# Recognition of a pyridoxamine 5'-phosphate oxidase family protein by a minibinder

The target was a pyridoxamine 5'-phosphate oxidase family protein from Leptotrichiaceae.

Target sequence: MDITNNFLEIMEKTTDMAIASSDSSNQPNVRIVRFYYNSDEKILYFLTLKNSQKTVEFEQNNKVAFTTIPIDGLKHIKAKGIIRKSQKSVQDLKNKFIEKIPEVKKNIDEGENFMELYEVSFTKATVTLDVKNTKEFEIL

Starting binder: MTKKERKQLASFMIKVLQRKLGIEIAPNLDEILKEPNGVEKVLEKLKEKNEEAYIFFKRAMEYGLDELMDLAPI

Predicted structure:
């Protein structure tokens, strides 16, 4: 199975990732988010609450890094990227999030007005399959 | 954020917390939350059922919503 297919499978099966940001004083902060990756657009999406501290950090410093929470043993993705507030709405992505993570439906139905949609773009990723297989590849 | 918006957000986050913890704070939660002091009434019930969750929620609503998100990612 080639590395691209491994990357896509992990991104589809994994629901949670840790994403790190830095404030204007270069102090890093990290939190867990749930995400959806669109392979055609090559954009990773997540929802978060409006006016949270992380949204202030994203506006002050758009450089981020993430690691997906390991699945099926050690499988995970790491990348460094650029974050921005999406021009798309929560409603635009609602069905994609629910398809991947059915349990978020009630949260979106009840709280979408308190949510914002963020986009992470990255050009390289590290794919780990097991203790012997860690590869870096370029995402166009 | 206005007082009204904070009440609406608190009501939403109370429901998220109830689902995540698998507890039932009140059988008619939605109706209680619509009352003028509904959030306060629900928090009193939460305190009776799970004082630690009550303290966490009260602190998170006073000092920042990121702590709530750490427990219940959307």
């Amino acid at each position: 199975m080639d590395i691209t297919n491994n990357f896509l499978e992990i991104m589809e099966k994994t629901t949670d990732m840790a994403i790190a940001s830095s404030d204007s004083s270069n102090q890093p902060n990290v939190r867990i988010v749930r995400f959806y990756y669109n392979s055609d657009e090559k954009i990773l999406y997540f929802l978060t609450l409006k006016n949270s501290q992380k949204t202030v950090e994203f506006e002050q410093n758009n450089k981020v890094a993430f690691t997906t929470i390991p699945i099926d043993g050690l499988k995970h993705i790491k990348a460094k990227g650029i974050i921005r507030k999406s021009q798309k709405s929560v409603q635009d992505l609602k069905n994609k999030f629910i398809e991947k993570i059915p349990e978020v439906k009630k949260n979106i139905d009840e709280g979408e007005n308190f949510m914002e949609l963020y986009e992470v773009s990255f050009t390289k990723a590290t794919v780990t399959l097991d203790v012997k297989n860690t590869k870096e590849f370029e995402i166009l | 954020m206005t007082k009204k918006e904070r009440k609406q957000l608190a009501s939403f986050m109370i429901k998220v917390l109830q689902r995540k913890l698998g507890i039932e704070i009140a059988p008619n939660l939605d109706e209680i939350l619509k009352e003028p002091n509904g959030v306060e009434k629900v928090l009193e019930k939460l305190k009776e059922k799970n004082e630690e969750a009550y303290i966490f929620f009260k602190r998170a609503m006073e000092y920042g919503l990121d702590e709530l998100m750490d427990l219940a990612p959307i």

No experiment stands behind the structures or binding outcomes described here; all are computed predictions.

## Helices 1 and 5 of the binder

Trial 1 introduced K15E/D66N, and the binder was predicted to bind far less readily than the template, the best design so far and at this point the starting one. No reliable pose emerged. Binder D66 had formed a salt bridge with target K54, which neutral asparagine could not preserve, and K15 had grazed target E110. A glutamate there may have been repelled, but the two effects could not be separated.

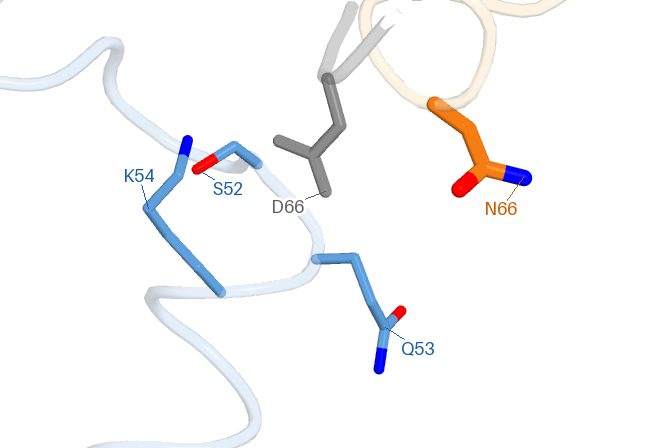
D66N laid onto the earlier pose near target S52, Q53 and K54, with the old side chain gray, the new one orange and target residues blue. These views use one predicted model apiece and draw its polar contacts as dashes; a bond that most other predictions lack is treated as absent in the text.

In trial 2, the F12Y/K15Q variant was expected to bind more weakly than the template. Binder F12 had rested against target N107, E110, G111 and F114, and the variant could not be placed with confidence. Tyrosine's hydroxyl may have fitted poorly there, while glutamine removed a positive charge near target E110.

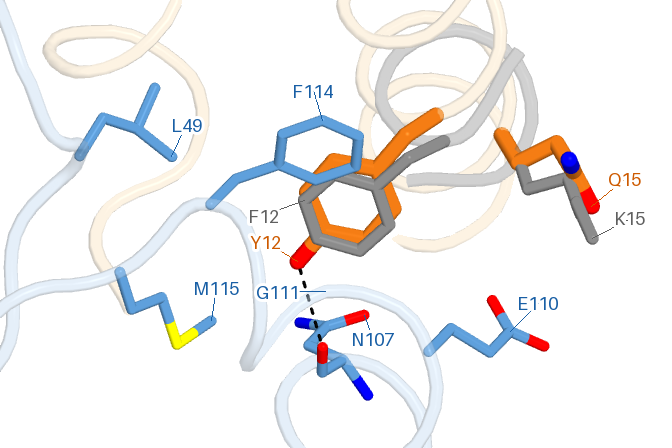
F12Y and K15Q near target N107, E110, G111 and F114.

The Q8V/L9W/F12R/M69Y variant of trial 3 showed greatly reduced predicted binding. Its position on the target was uncertain. Binder L9 and F12 had both leaned on target F114, with Q8 at the fringe, and M69 had met target L49. Added bulk and a new charge plausibly disrupted these largely nonpolar contacts.

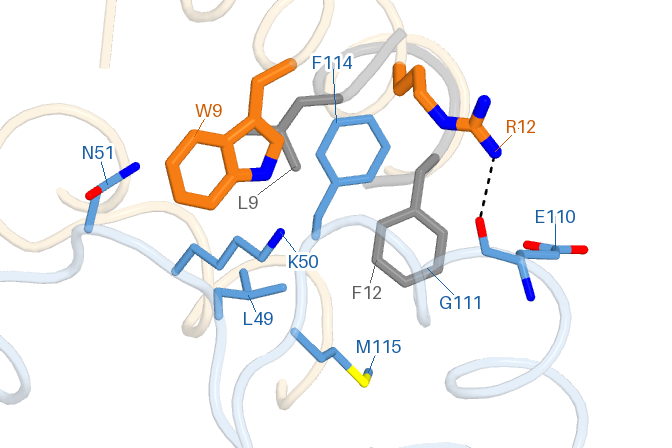
F12R and L9W near target L49, E110, G111 and F114.

## The C-terminal tail and the target strand

Given A72I/P73L in trial 4, the binder was predicted to bind better. Binder P73 had only brushed target I32 and R34, whereas L73 settled against both and formed a hydrogen bond from its backbone to R34. Replacing proline frees the backbone and supplies an amide hydrogen, which may have helped the tail fit this strand. Position 72 made no lasting target contact before or after. Both edits entered the template.

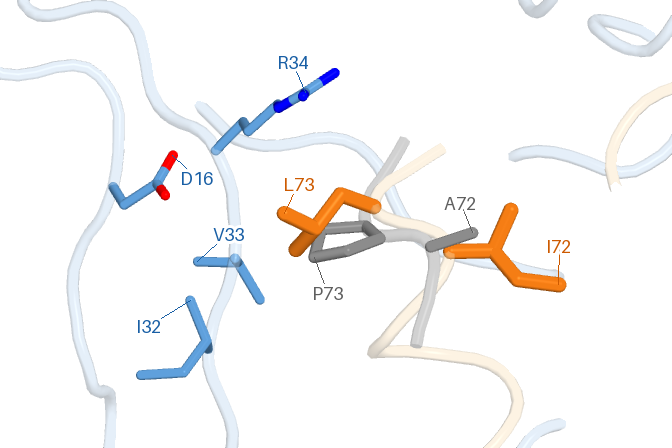
P73L and A72I near target I32, V33 and R34.

With F56I/L73G in trial 5, the modelled interaction lost strength against the template. Glycine kept only a faint contact with target I32 and R34 and lacked the backbone hydrogen bond. Binder D66 also lost its bonds to target S52 and K54. A more flexible tail with less surface was a plausible cause, although F56I, away from the interface, could have disturbed the binder's fold.

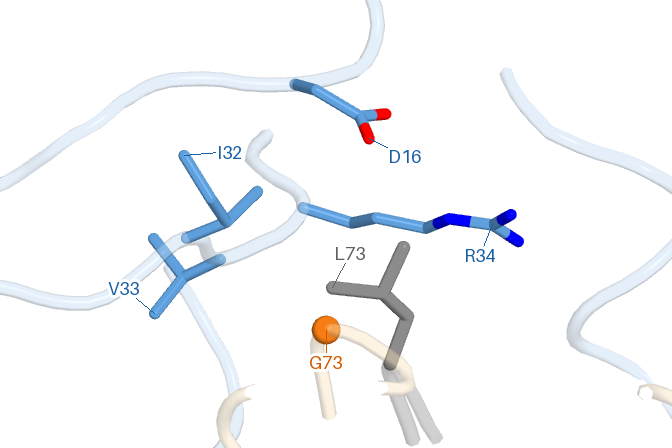
L73G near target I32, V33 and R34.

## Helix 1 against the target helix

Carrying Q8V/F12L/R19N/D70W in trial 6, the binder was predicted to bind far less readily. Binder R19 had formed a hydrogen bond with target N107 and a salt bridge with E110, a pairing that short, neutral asparagine was unlikely to reproduce. The F12 ring was also removed, and a bulky tryptophan was placed near target R31 and I32. No dependable pose was found, and no single edit could be blamed.

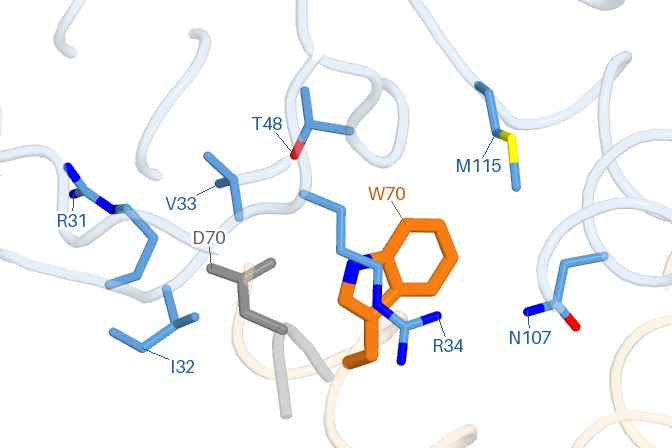
D70W near target R31, I32, V33 and R34.

For E5L/K15R in trial 7, weaker binding than the template's was expected. Binder position 5 still only skimmed target F114, and position 15 did the same with target E110. The contacts did not explain the loss.

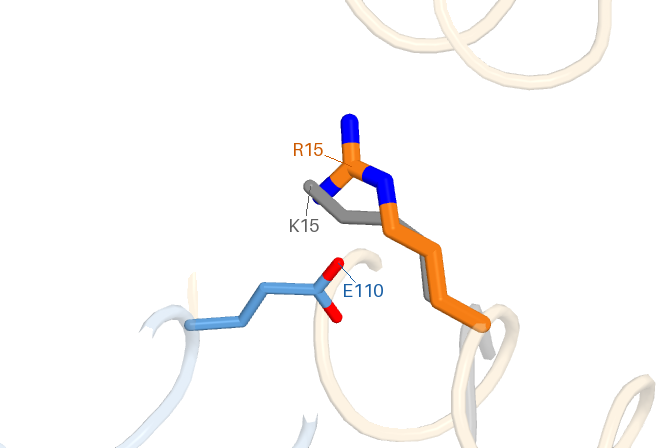
K15R beside target E110.

The F12W/I74S variant of trial 8 showed reduced binding in the prediction. Binder W12 kept much of the phenylalanine's footprint, reached target M115 and formed a hydrogen bond with the backbone of target N107. At the tail, S74 gave up isoleucine's contacts with target L49 and M115 for contact and a backbone hydrogen bond with target R34. The new polar bonds may not have repaid the lost hydrophobic burial.

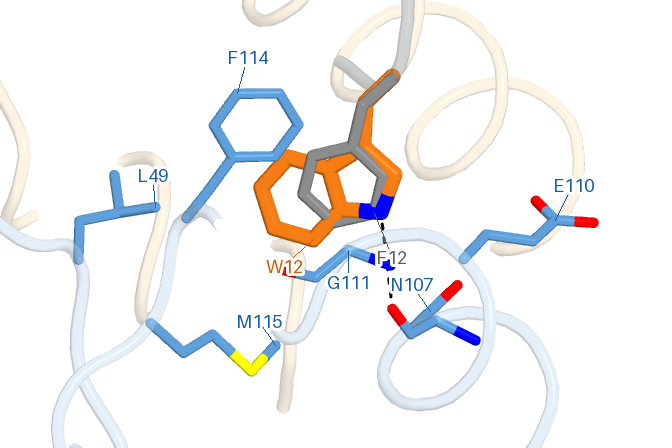
F12W near target N107, E110, G111, F114 and M115.

When given F12L/D70Q in trial 9, the binder was predicted to bind worse. Binder L12 reached target E110 and G111 but no longer N107 or F114. Binder Q70 found hydrogen bonds to target T48 and the backbone of L47, yet the pose shifted, and binder L73 lost its backbone bond to target R34. The new contacts apparently did not make up for those displaced.

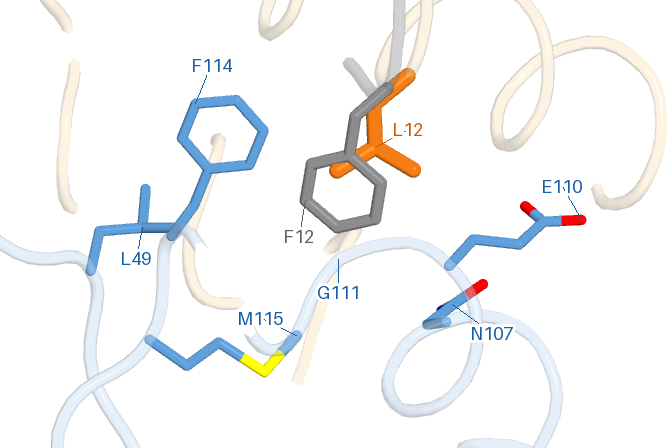
F12L near target N107, E110, G111 and F114.

## Helix 5, the tail and neighbouring positions

In trial 10, Y63N/M69S gave an interaction predicted to gain strength over the template. Binder S69 stayed against target L49, as methionine had, and added a hydrogen bond to target K54. Binder L73 now bonded to target R34 backbone to backbone, and I74 gained contact with target L47 and T48. The smaller side chain may have let the tail seat more closely, though Y63N, which made no steady contact, could have contributed indirectly. Both edits were kept.

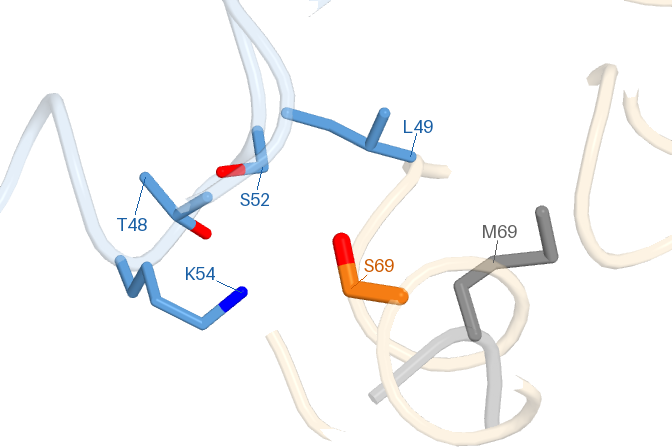
M69S near target T48, L49, S52 and K54.

Bearing K15R/G64N/L73K/I74F in trial 11, the binder was predicted to bind more readily. Binder K73 preserved the backbone pairing with target R34 and added a salt bridge to target D16, despite lying near R34's positive charge. Binder F74 left target L49, now met by binder I72, and reached target R34, V104 and I108 while retaining L47 and M115. Its ring seemed well suited to this mostly hydrophobic pocket, and its backbone formed hydrogen bonds with target T48 and K54.

Binder R15 lay more fully against target E110, and N64 grazed target N51 and Q53. The salt bridge from binder D66 to target K54 was lost, so it was evidently dispensable here. All four edits were carried forward and shared the credit.

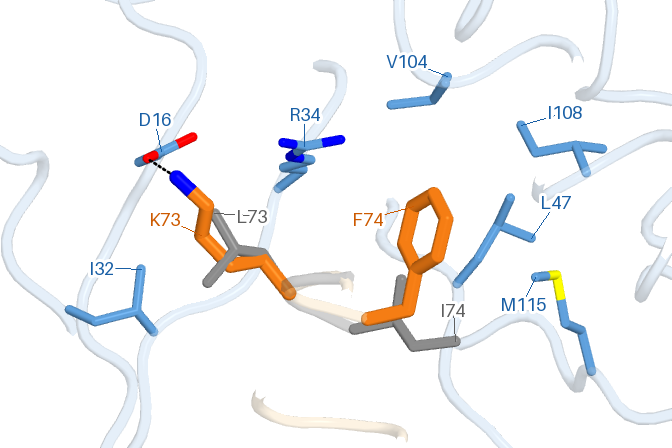
I74F and L73K near target D16, R34, L47, V104, I108 and M115.

The Q18E/E62D variant of trial 12 was expected to bind about as tightly as the template. Neither binder position held a steady target contact before or after, consistent with the neutral result. The template was left unchanged.

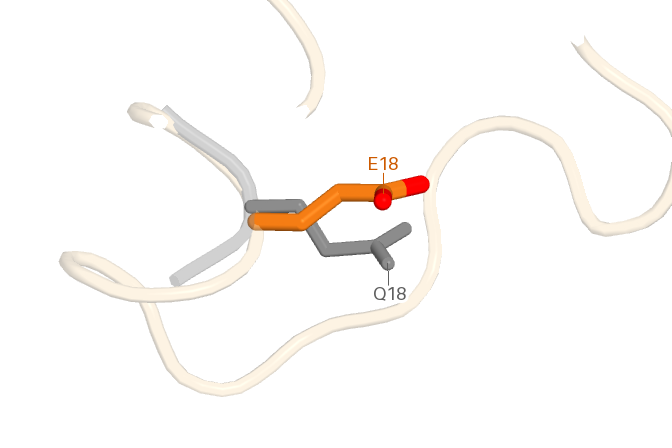
Q18E, with no target residue close enough to be drawn.

In trial 13, the E52D/N64G/E67D/F74I variant showed reduced predicted binding. Binder I74 kept only target L47 from the pocket that phenylalanine had filled, and the backbone bonds to target T48 and K54 disappeared. Binder positions 52 and 67 stayed clear of the target, and 64 remained peripheral. Binder R15, L68 and I72 also lost contacts, and the return of the D66 salt bridge did not compensate. The missing ring was the likeliest cause, although it was not tested alone.

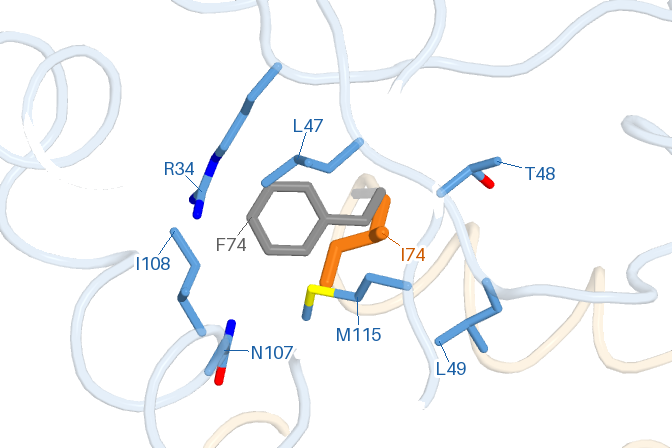
F74I near target R34, L47, I108 and M115.

## The contact faces of helix 1, helix 5 and the tail

Given L9K/F12H/V16F/L68F in trial 14, the binder was predicted to bind much worse. No trustworthy pose was obtained. Binder L9 had lain against target F114 and F12 against target N107, E110 and G111, and both became more polar. Binder V16, close to target N107, and L68, against target L49, both grew. Poorer hydrophobic contact and crowding were each plausible.

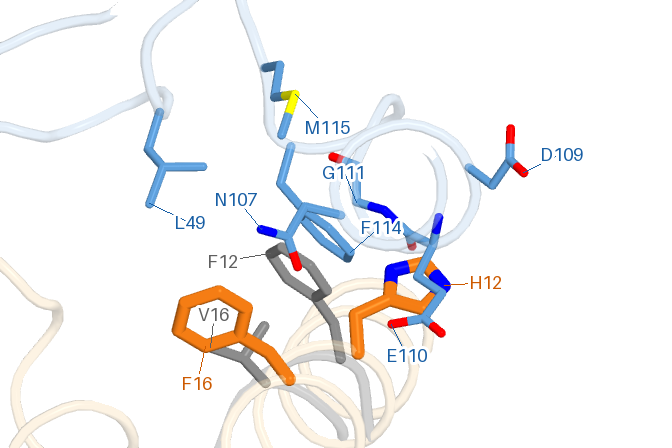
F12H and V16F laid onto the earlier pose near target N107, E110, G111 and F114.

With E5K/D66L in trial 15, the computed interaction lost strength against the template. Binder L66 exchanged aspartate's hydrogen bond to the backbone of target Q53 for contact with target L49, N51 and S52. Binder E67 took over the bond, but L65, L68 and I72 all lost contact with target L49. Position 5 remained marginal. The new leucine may thus have displaced more hydrophobic contact than it supplied.

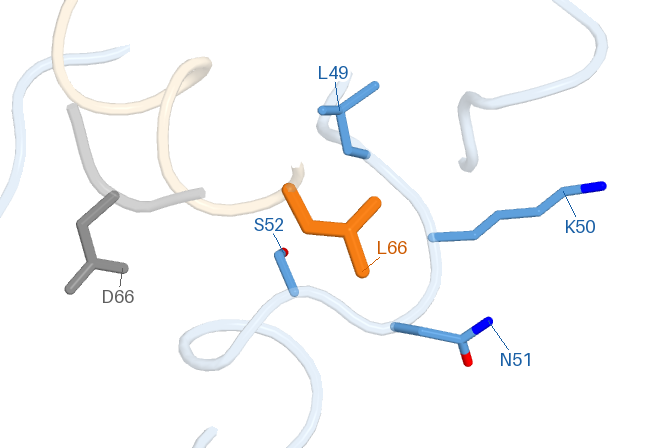
D66L, with the old binder laid onto the new pose, near target L49, N51 and S52.

Carrying E5A/F74W in trial 16, the binder was predicted to bind less readily. Binder W74 kept the backbone bonds and most of the pocket contacts, reaching target F97 but losing M115, while binder I72 lost target N107. The larger ring may have fitted less well. However, binder E5, which only skimmed target F114, was replaced in every losing variant that probed it, so E5A could not be excluded as the cause.

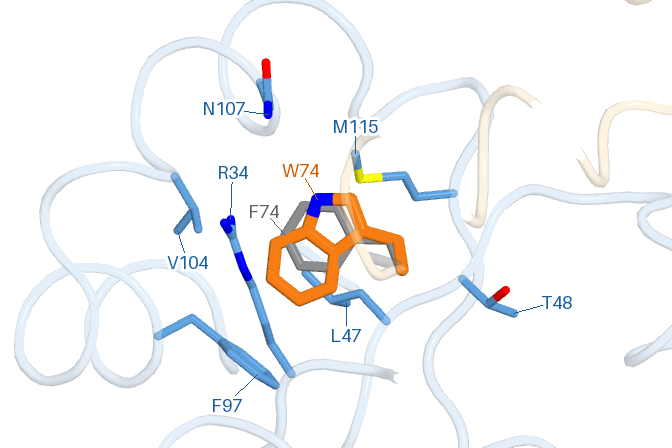
F74W near target R34, L47, F97, V104 and M115.

## The interface as a whole

The best design was that of trial 11, which differed from the start by K15R/Y63N/G64N/M69S/A72I/P73K/I74F. It was predicted to bind far better than the starting binder, with a confidently modelled interface.

Final binder: MTKKERKQLASFMIRVLQRKLGIEIAPNLDEILKEPNGVEKVLEKLKEKNEEAYIFFKRAMENNLDELSDLIKF

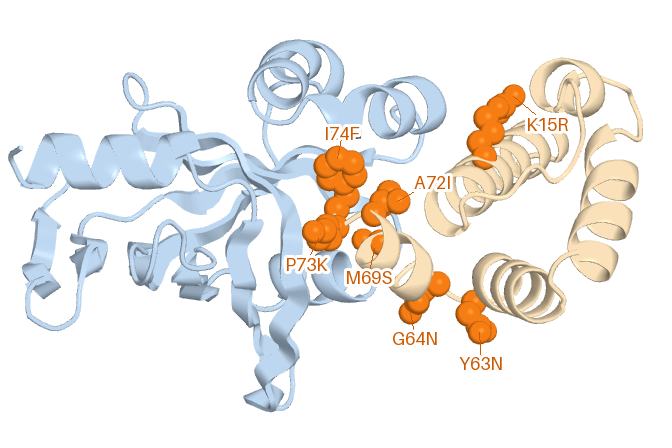
The final complex, with the target pale blue, the binder pale orange and the side chains that differ from the start as orange spheres.

Along binder helix 1, the predictions favored L9 against target F114, phenylalanine at 12 against target N107, E110 and G111, and a long, positive R19 paired with target N107 and E110. Every variant that replaced F12 fared worse, though each carried other edits. Arginine at 15 appeared in both a loss and a gain, leaving its own value uncertain.

Around binder helix 5, they favored hydrophobic L65, L68 and I72 against target L49, a small polar S69 bonded to target K54, and D66 bonded to the backbone of target Q53. In the tail, they favored a residue at 73 able to pair with the backbone of target R34, with lysine also reaching target D16. Phenylalanine at 74 suited the pocket formed by target L47, V104, I108 and M115.

The predictions argued against charged or polar replacements on the hydrophobic face of helix 1, proline or glycine at 73, smaller or larger side chains in place of F74, and new contacts gained by unseating established ones. Since edits always came in groups, these preferences remained inferences.